User: The target is a ferredoxin from Actinomycetes, or possibly one domain of it, and the binder is a 91-residue minibinder.

Target: MTTATTTTLPDTDDCCPVCGEHFSDPHGPGCPNTPAVDDEEDRAQQARLHAQYEQRAARYWVGAERARAEGDTGHAAELEDLAGQCQQWAIEALTASTTD

Starting design: SSLIKRLKKLRYLAKNLFRMNGLSLFSVEKIAEKHFSEREKKKVKIIKLLMKGKYKKAYKIAYELSGSNAGESISDIIFERIHKILKILRQ

Predicted starting complex, target first:
Amino acid sequence: MTTATTTTLPDTDDCCPVCGEHFSDPHGPGCPNTPAVDDEEDRAQQARLHAQYEQRAARYWVGAERARAEGDTGHAAELEDLAGQCQQWAIEALTASTTD
Amino acid sequence: SSLIKRLKKLRYLAKNLFRMNGLSLFSVEKIAEKHFSEREKKKVKIIKLLMKGKYKKAYKIAYELSGSNAGESISDIIFERIHKILKILRQ
């Protein structure tokens, strides 16, 4: 049991104080601040992302239908394109979730 | 506290989209500088500040653009801007 390293800086700036990597990026090799992965929590986070992408796609589809009904076909096409992109991201998020 | 927690979730969303699509802040800023209006570049700055954990600064700019809807508008900004950047890169 030797992994009791603690990050204790109260000023949470952008970078890890040990490896120097930005907190949005993976920690450097062997960094003791690499977060332990809770598989159940990680699966829950990925499920939330998937749901967000699906909900966003649905909202863009509704917005596109509304724009089309108002005769703004250019705006409707833009929203349909965005809806399709969100659906693709939802699929990709689901695939990443299942490779665990 | 509640606002910061929401912004942390939006940061996670933005980071996921960057990772899934192979984007970096450098490449996103280069595309924005070349293709986006000043208003659109402010939206990219919001994403950059959010990803850097500068939540108050990101929210301030979003408030200047959208007023009291700033928190909800940041989510829209993330999806719309990343989509537009990907379209430019893939043309």

How does the binder sit?

Expert: It rests two helices against a helical face of the target. Binder helix 1 runs along target Gln45, Leu49, Tyr53, Trp89 and Glu92. Helix 5 shares target Tyr53 and Trp89 and also reaches Arg56 and the stretch from Asp81 to Cys86. All structures and binding outcomes here are computed predictions, not measurements.

User: Taking this design as the parent, what does p.Tyr12His/p.Asn16Leu do?

Expert: The variant is predicted to bind much more weakly. In the parent, binder Tyr12 lies against target Gln45 and Leu49, while binder Asn16 touches that leucine and hydrogen-bonds to target Tyr53. Leucine cannot make this bond, and histidine offers less packing surface than tyrosine. Either could matter, but the variant has no reliable pose to check.

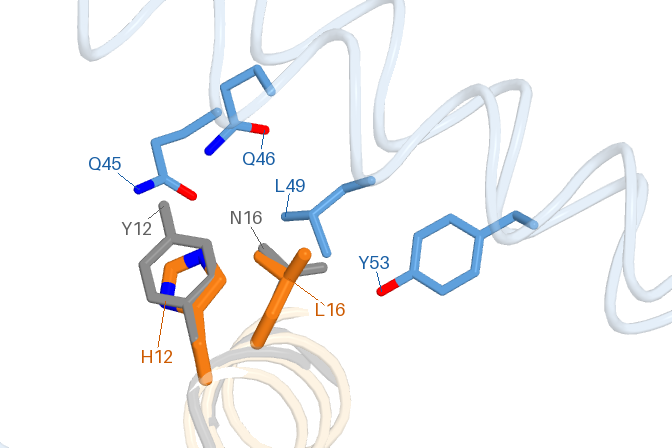
Binder p.Tyr12His/p.Asn16Leu laid onto the parent's pose near target Leu49 and Tyr53, with old side chains gray, new ones orange and target residues blue. These views use one predicted model apiece and draw its polar contacts as dashes; the text goes by what most predictions agree on, which may be fewer bonds.

User: And p.Leu17Phe/p.Lys52Arg/p.Lys54Asp/p.Ser75Arg?

Expert: This combination is predicted to be very harmful. Binder Leu17 nestles against target Tyr53 and Trp89, where phenylalanine may be too bulky. Binder Ser75 hydrogen-bonds to target Arg56, which could repel an arginine. Neither lysine has a steady target contact. With no dependable pose, the cause stays open.

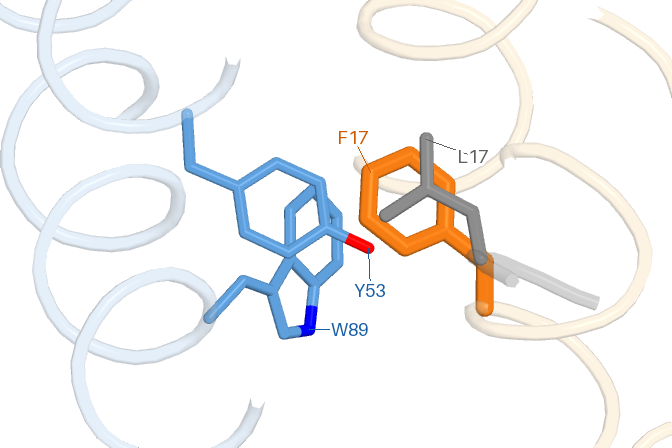
Binder p.Leu17Phe beside target Tyr53 and Trp89.

User: What about p.Met20Lys alone?

Expert: It is predicted to bind more weakly. Binder Met20 packs against target Tyr53, Trp89 and Glu92. Lysine might pair with the glutamate, but no convincing pose emerges, suggesting that this partly aromatic patch prefers an uncharged side chain.

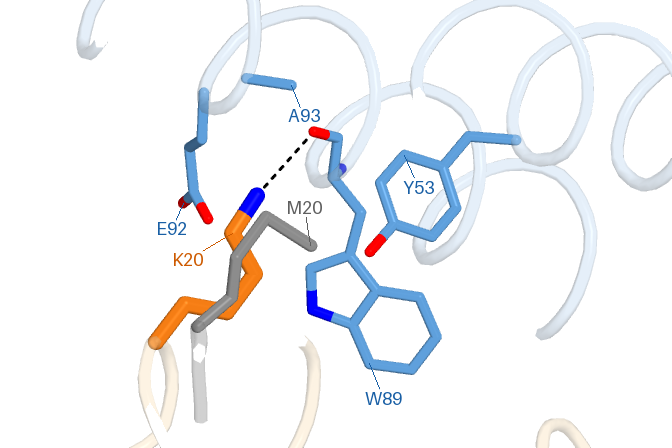
Binder p.Met20Lys among target Tyr53, Trp89 and Glu92.

User: How does p.Lys15Ala/p.Arg19Gln/p.Ser75Asp/p.Leu86His fare?

Expert: Weaker binding is predicted. Binder Lys15 and Arg19 have no lasting target contacts, whereas Ser75 bonds to target Arg56 and binder Leu86 leans on target Trp89. Aspartate could complement the arginine, while histidine brings polarity to a hydrophobic contact. The pose is uncertain, and their effects cannot be separated.

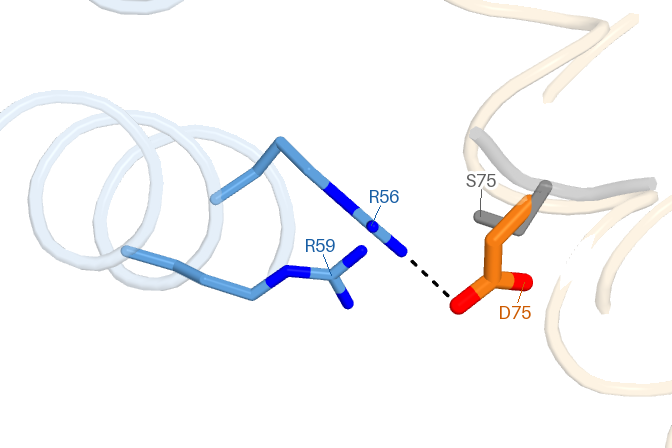
Binder p.Ser75Asp near target Arg56 and Arg59.

User: What happens with p.Tyr12Phe/p.Leu86Ala?

Expert: The pair is predicted to be harmful. Binder position 12 keeps its ring but loses its hydroxyl near target Gln45 and Leu49, and binder position 86 loses most of the side chain that met target Trp89. Either trimming could be responsible, and the variant cannot be placed with confidence.

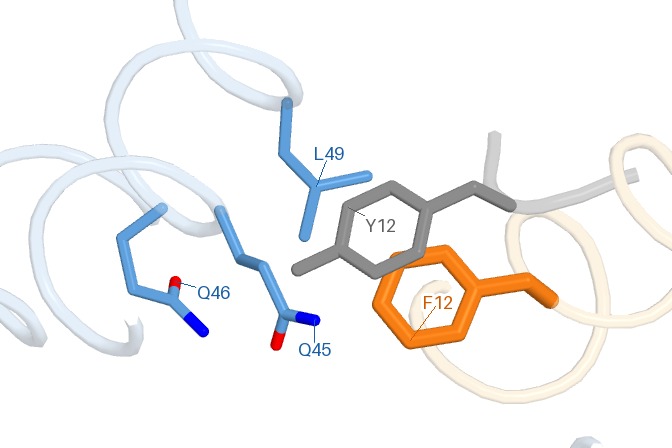
Binder p.Tyr12Phe beside target Gln45 and Leu49.

User: And p.Asn16Lys/p.Asn21Trp/p.Phe79Ser/p.His83Leu?

Expert: Much weaker binding is predicted. In the parent, binder Asn16, Asn21 and His83 hydrogen-bond to target Tyr53, Trp89 and Asp81, respectively. Binder Phe79 sits among target Tyr53, Arg56, Cys86 and Trp89, so serine would plausibly leave a hollow. With so much changed and no trustworthy pose, that is only one candidate.

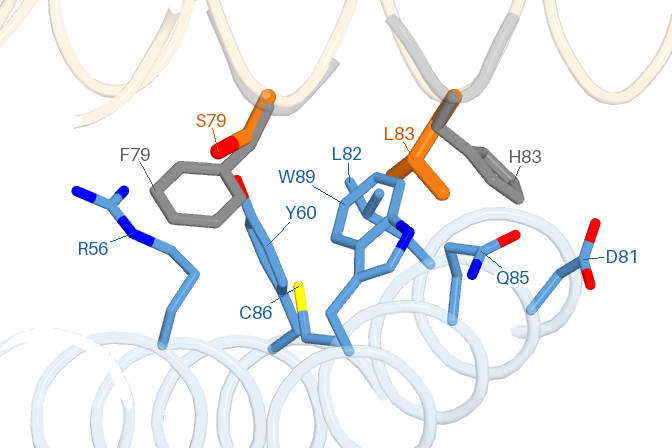
Binder p.Phe79Ser/p.His83Leu laid onto the parent's pose near target Arg56, Leu82, Cys86 and Trp89.

User: What does p.Lys9Ser/p.His83Phe do?

Expert: This variant is predicted to bind more tightly, and it becomes the parent. Binder His83 meets target Asp81, Leu82 and Gln85; phenylalanine gives up Asp81 but adds target Tyr60, Cys86 and Trp89, a largely hydrophobic setting that should suit it. Binder Ser9 grazes target Gln45, Arg48 and Gln52, where lysine had no steady contact.

The pose shifts, costing the binder Asn21's hydrogen bond and Ile82's packing with target Trp89, and Lys87's salt bridge to target Asp81. The new packing may outweigh these losses, though this variant cannot divide the credit.

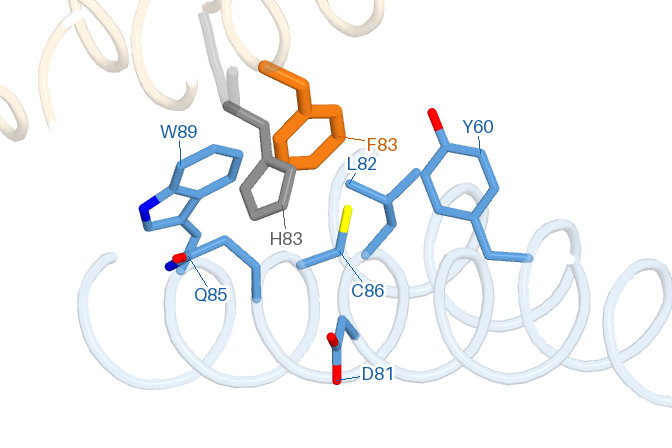
Binder p.His83Phe among target Tyr60, Leu82, Gln85, Cys86 and Trp89.

User: What about p.Asn21Ser/p.Lys45Glu/p.Ser75Asn/p.Leu86Ile?

Expert: Together they are predicted to be helpful, and all are carried into the new parent. Binder Asn75 hydrogen-bonds to target Arg56 as serine did. Binder position 21 still only brushes target Trp89, and binder position 45 still has no steady contact. In the shifted pose, binder Ile86 and Phe79 both ease away from that tryptophan. These contacts do not explain the gain.

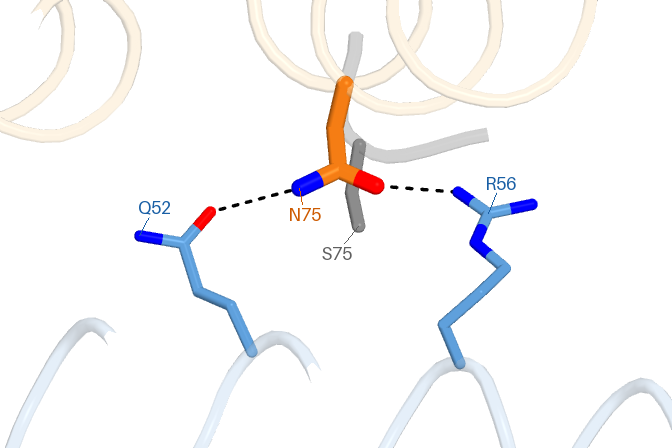
Binder p.Ser75Asn near target Gln52 and Arg56.

User: And p.Tyr55Phe?

Expert: It is predicted to be harmless, with no real gain, so the parent stays. Binder Tyr55, on helix 4, touches target His22. The pose moves and phenylalanine loses that contact, which therefore seems dispensable.

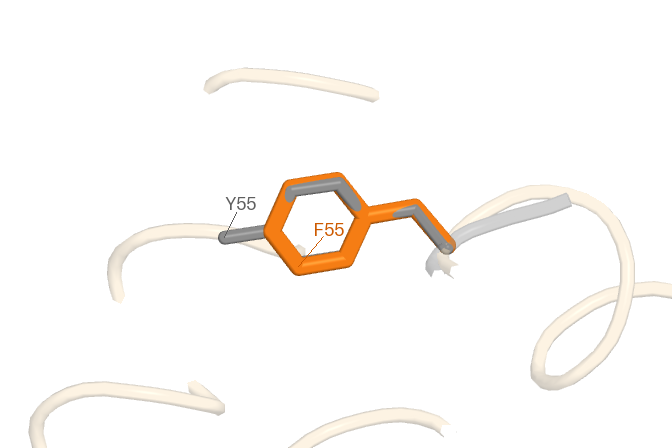
Binder p.Tyr55Phe, with the parent laid onto the new pose and no target residue close enough to draw.

User: What does p.Asn75Ser do?

Expert: The reversion is predicted to bind much more weakly. Serine keeps the hydrogen bond to target Arg56, but binder Leu13 loses target Gln52, and binder Phe83 loses target Tyr60 and Cys86. New contacts from binder Lys56 to target Asp11 and binder Ile86 to target Trp89 do not compensate. The longer asparagine may hold this parent at a spacing that favors packing elsewhere.

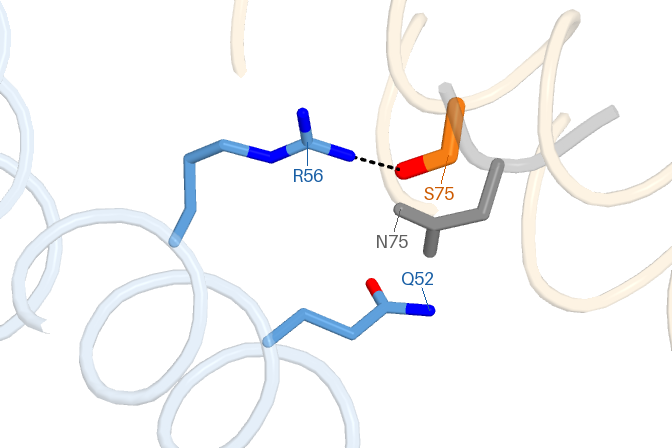
Binder p.Asn75Ser near target Gln52 and Arg56.

User: How about p.Ser21Asp?

Expert: That mutation is predicted to be harmful. Where binder Ser21 skims target Trp89, aspartate hydrogen-bonds to it, but also brings a negative charge close to target Glu92. The pose shifts: binder Met20 gains target Tyr53, and binder Phe79 and Ile82 gain Trp89. However, binder Leu13 loses target Gln52, and binder Phe83 loses target Tyr60 and Cys86. Repulsion and lost packing probably outweigh the gains.

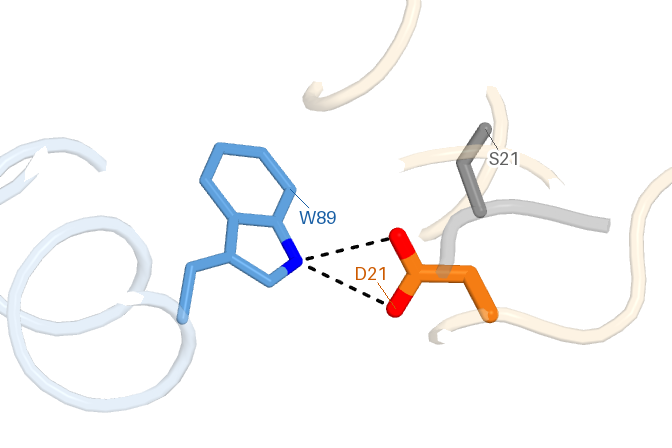
Binder p.Ser21Asp beside target Trp89.

User: And p.Ser9Asn/p.Arg11Lys/p.Phe79Trp/p.Phe83Tyr?

Expert: This variant is predicted to bind far more weakly. In the parent, binder Ser9 now hydrogen-bonds to target Gln52, and binder Arg11 lightly touches target His22 and Asp25. Binder Phe79 packs against target Tyr53 and Arg56, and binder Phe83 fills its hydrophobic patch. Enlarging both aromatics may crowd the interface, but there is no reliable pose to confirm it.

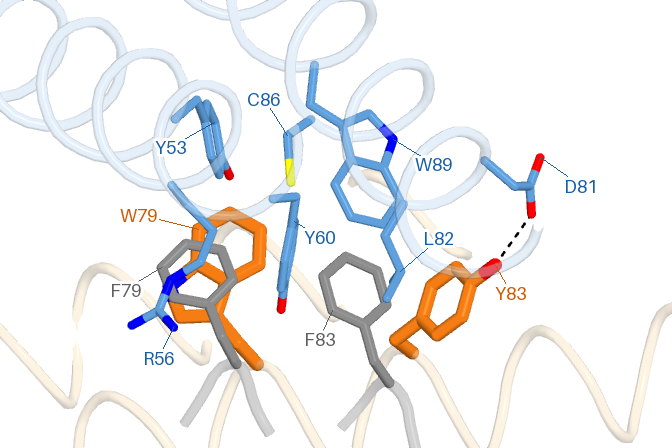
Binder p.Phe79Trp/p.Phe83Tyr near target Tyr53, Arg56, Tyr60 and Trp89.

User: What comes of p.Lys56Tyr?

Expert: Predicted binding is essentially unchanged, so it is not kept. Binder Lys56 has no steady partner, whereas tyrosine packs against target His22 and makes a backbone hydrogen bond with target Asp25. The shifted pose adds hydrogen bonds from binder Ser9, Leu17 and Tyr55 to target Gln45, Tyr53 and Asp25, respectively. More contacts need not mean tighter predicted binding.

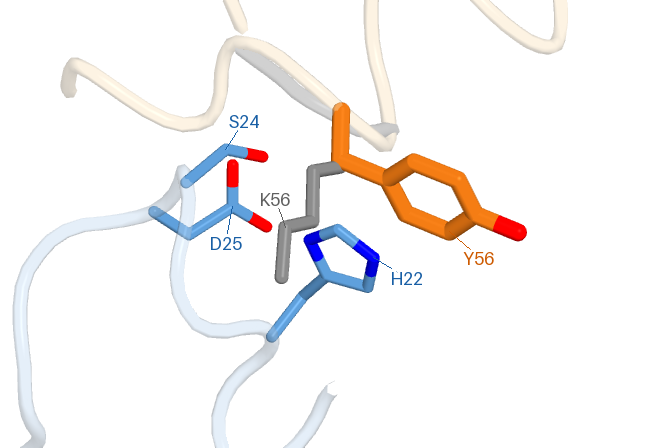
Binder p.Lys56Tyr near target His22 and Asp25, with the parent laid onto the new pose.

User: And p.Lys15Tyr?

Expert: Here the prediction is weaker binding. Binder Lys15 just reaches target Asp25, while tyrosine finds no stable contact and the pose shifts. A lost charge attraction may contribute, but so faint a contact explains little.

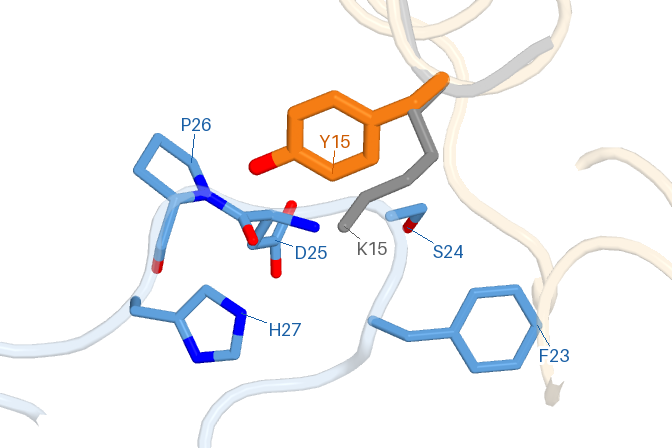
Binder p.Lys15Tyr near target Asp25, with the parent laid onto the new pose.

User: What does p.Phe83His do?

Expert: It is predicted to be very harmful. Histidine at binder position 83 touches target Asp81, Leu82 and Gln85, abandoning Tyr60, Cys86 and Trp89. As the pose shifts, binder Leu13 loses target Leu49, and binder Lys87 loses its salt bridge to target Glu78. Gains by binder Met20, Asn75 and Asp76 fall short. This single change shows the phenylalanine's predicted value, probably as a hydrophobic anchor.

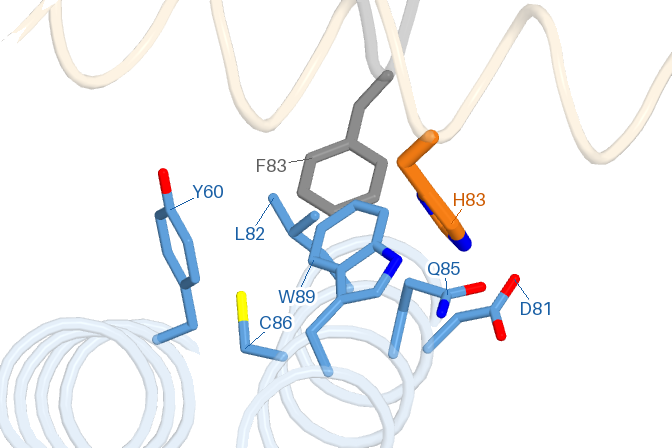
Binder p.Phe83His among target Tyr60, Asp81, Leu82, Cys86 and Trp89.

User: How does p.Asn16His fare?

Expert: It is predicted to bind more tightly and gives the new parent. Like asparagine, binder His16 touches target Leu49 and hydrogen-bonds to target Tyr53. In a shifted pose, its ring also packs against that tyrosine and target Ala93. The benefit probably comes from adding surface while keeping the polar bond.

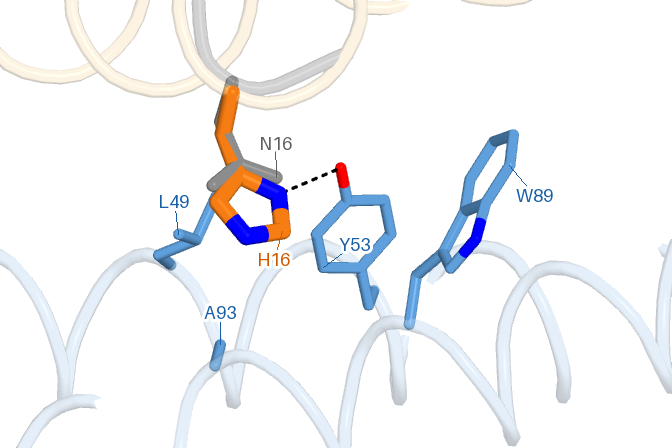
Binder p.Asn16His among target Leu49, Tyr53 and Ala93.

User: And p.His16Met?

Expert: Binding is predicted to be much weaker, and no credible pose remains. Methionine at binder position 16 is hydrophobic enough for target Leu49 and Ala93, but lacks histidine's ring and is a poor hydrogen-bonding partner for target Tyr53. Hydrophobic bulk alone seems insufficient here.

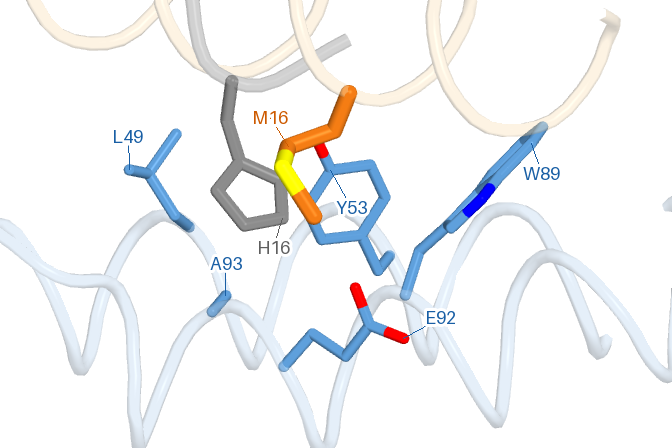
Binder p.His16Met near target Leu49, Tyr53 and Ala93.

User: What about p.Asp76Tyr?

Expert: The swap is predicted to be harmless but no improvement, so the parent stands. Binder Asp76 forms salt bridges with target Arg56 and Arg59, whereas tyrosine only packs against Arg56. Binder Glu72 takes over both bridges, which may explain the tolerance, and binder Lys54 gains one with target Asp13.

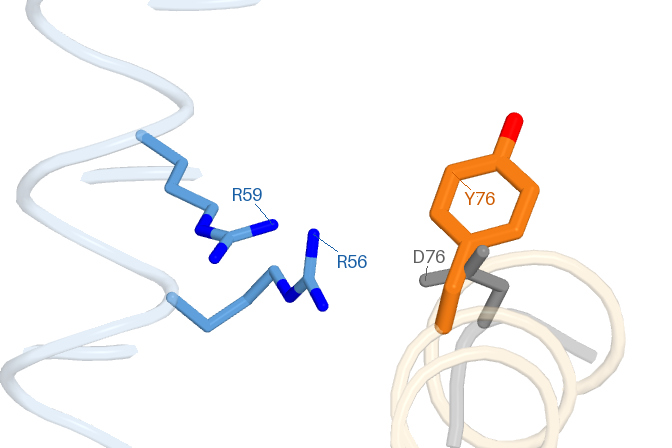
Binder p.Asp76Tyr beside target Arg56 and Arg59.

User: Which design is best overall?

Expert: The one carrying p.Lys9Ser/p.Asn16His/p.Asn21Ser/p.Lys45Glu/p.Ser75Asn/p.His83Phe/p.Leu86Ile. It is predicted to bind much more tightly than the starting design, with a confidently modelled interface.

Final design: SSLIKRLKSLRYLAKHLFRMSGLSLFSVEKIAEKHFSEREKKKVEIIKLLMKGKYKKAYKIAYELSGSNAGESINDIIFERIFKIIKILRQ

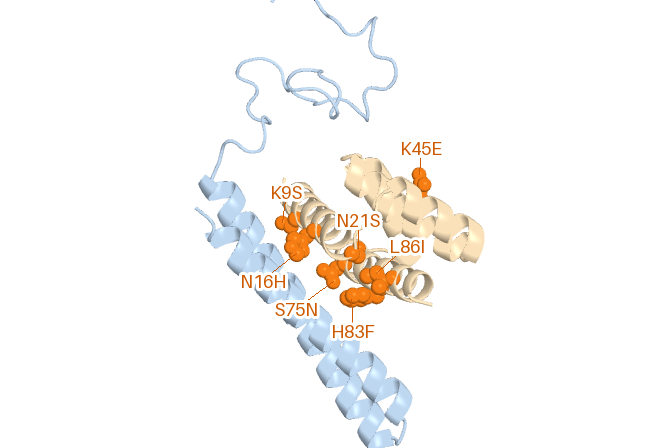
The whole final complex, with the target pale blue, the binder pale orange and side chains that differ from the start as orange spheres.

User: So what does this target want from a binder?

Expert: The predictions favor hydrophobic packing around target Tyr53 and Trp89, with well-placed polar bonds. Single mutations give the clearest support to binder Phe83 in the patch around target Tyr60, Cys86 and Trp89; binder His16, which both packs and bonds with target Tyr53; binder Asn75, bonding to target Gln52 and Arg56; and uncharged binder Met20 against target Trp89.

Binder Tyr12, Leu13, Leu17 and Phe79 complete the packing, though none is tested alone. Binder Asp76 and Lys87 supply complementary charges for target Arg56, Arg59 and Glu78, although Asp76 appears replaceable when a neighboring acid steps in.

On the binder, the predictions argue against histidine at 83, methionine at 16, serine at 75, lysine at 20, tyrosine at 15, and aspartate at 21 beside target Glu92. Extra contacts with the target's His22 to Asp25 stretch bring no predicted gain.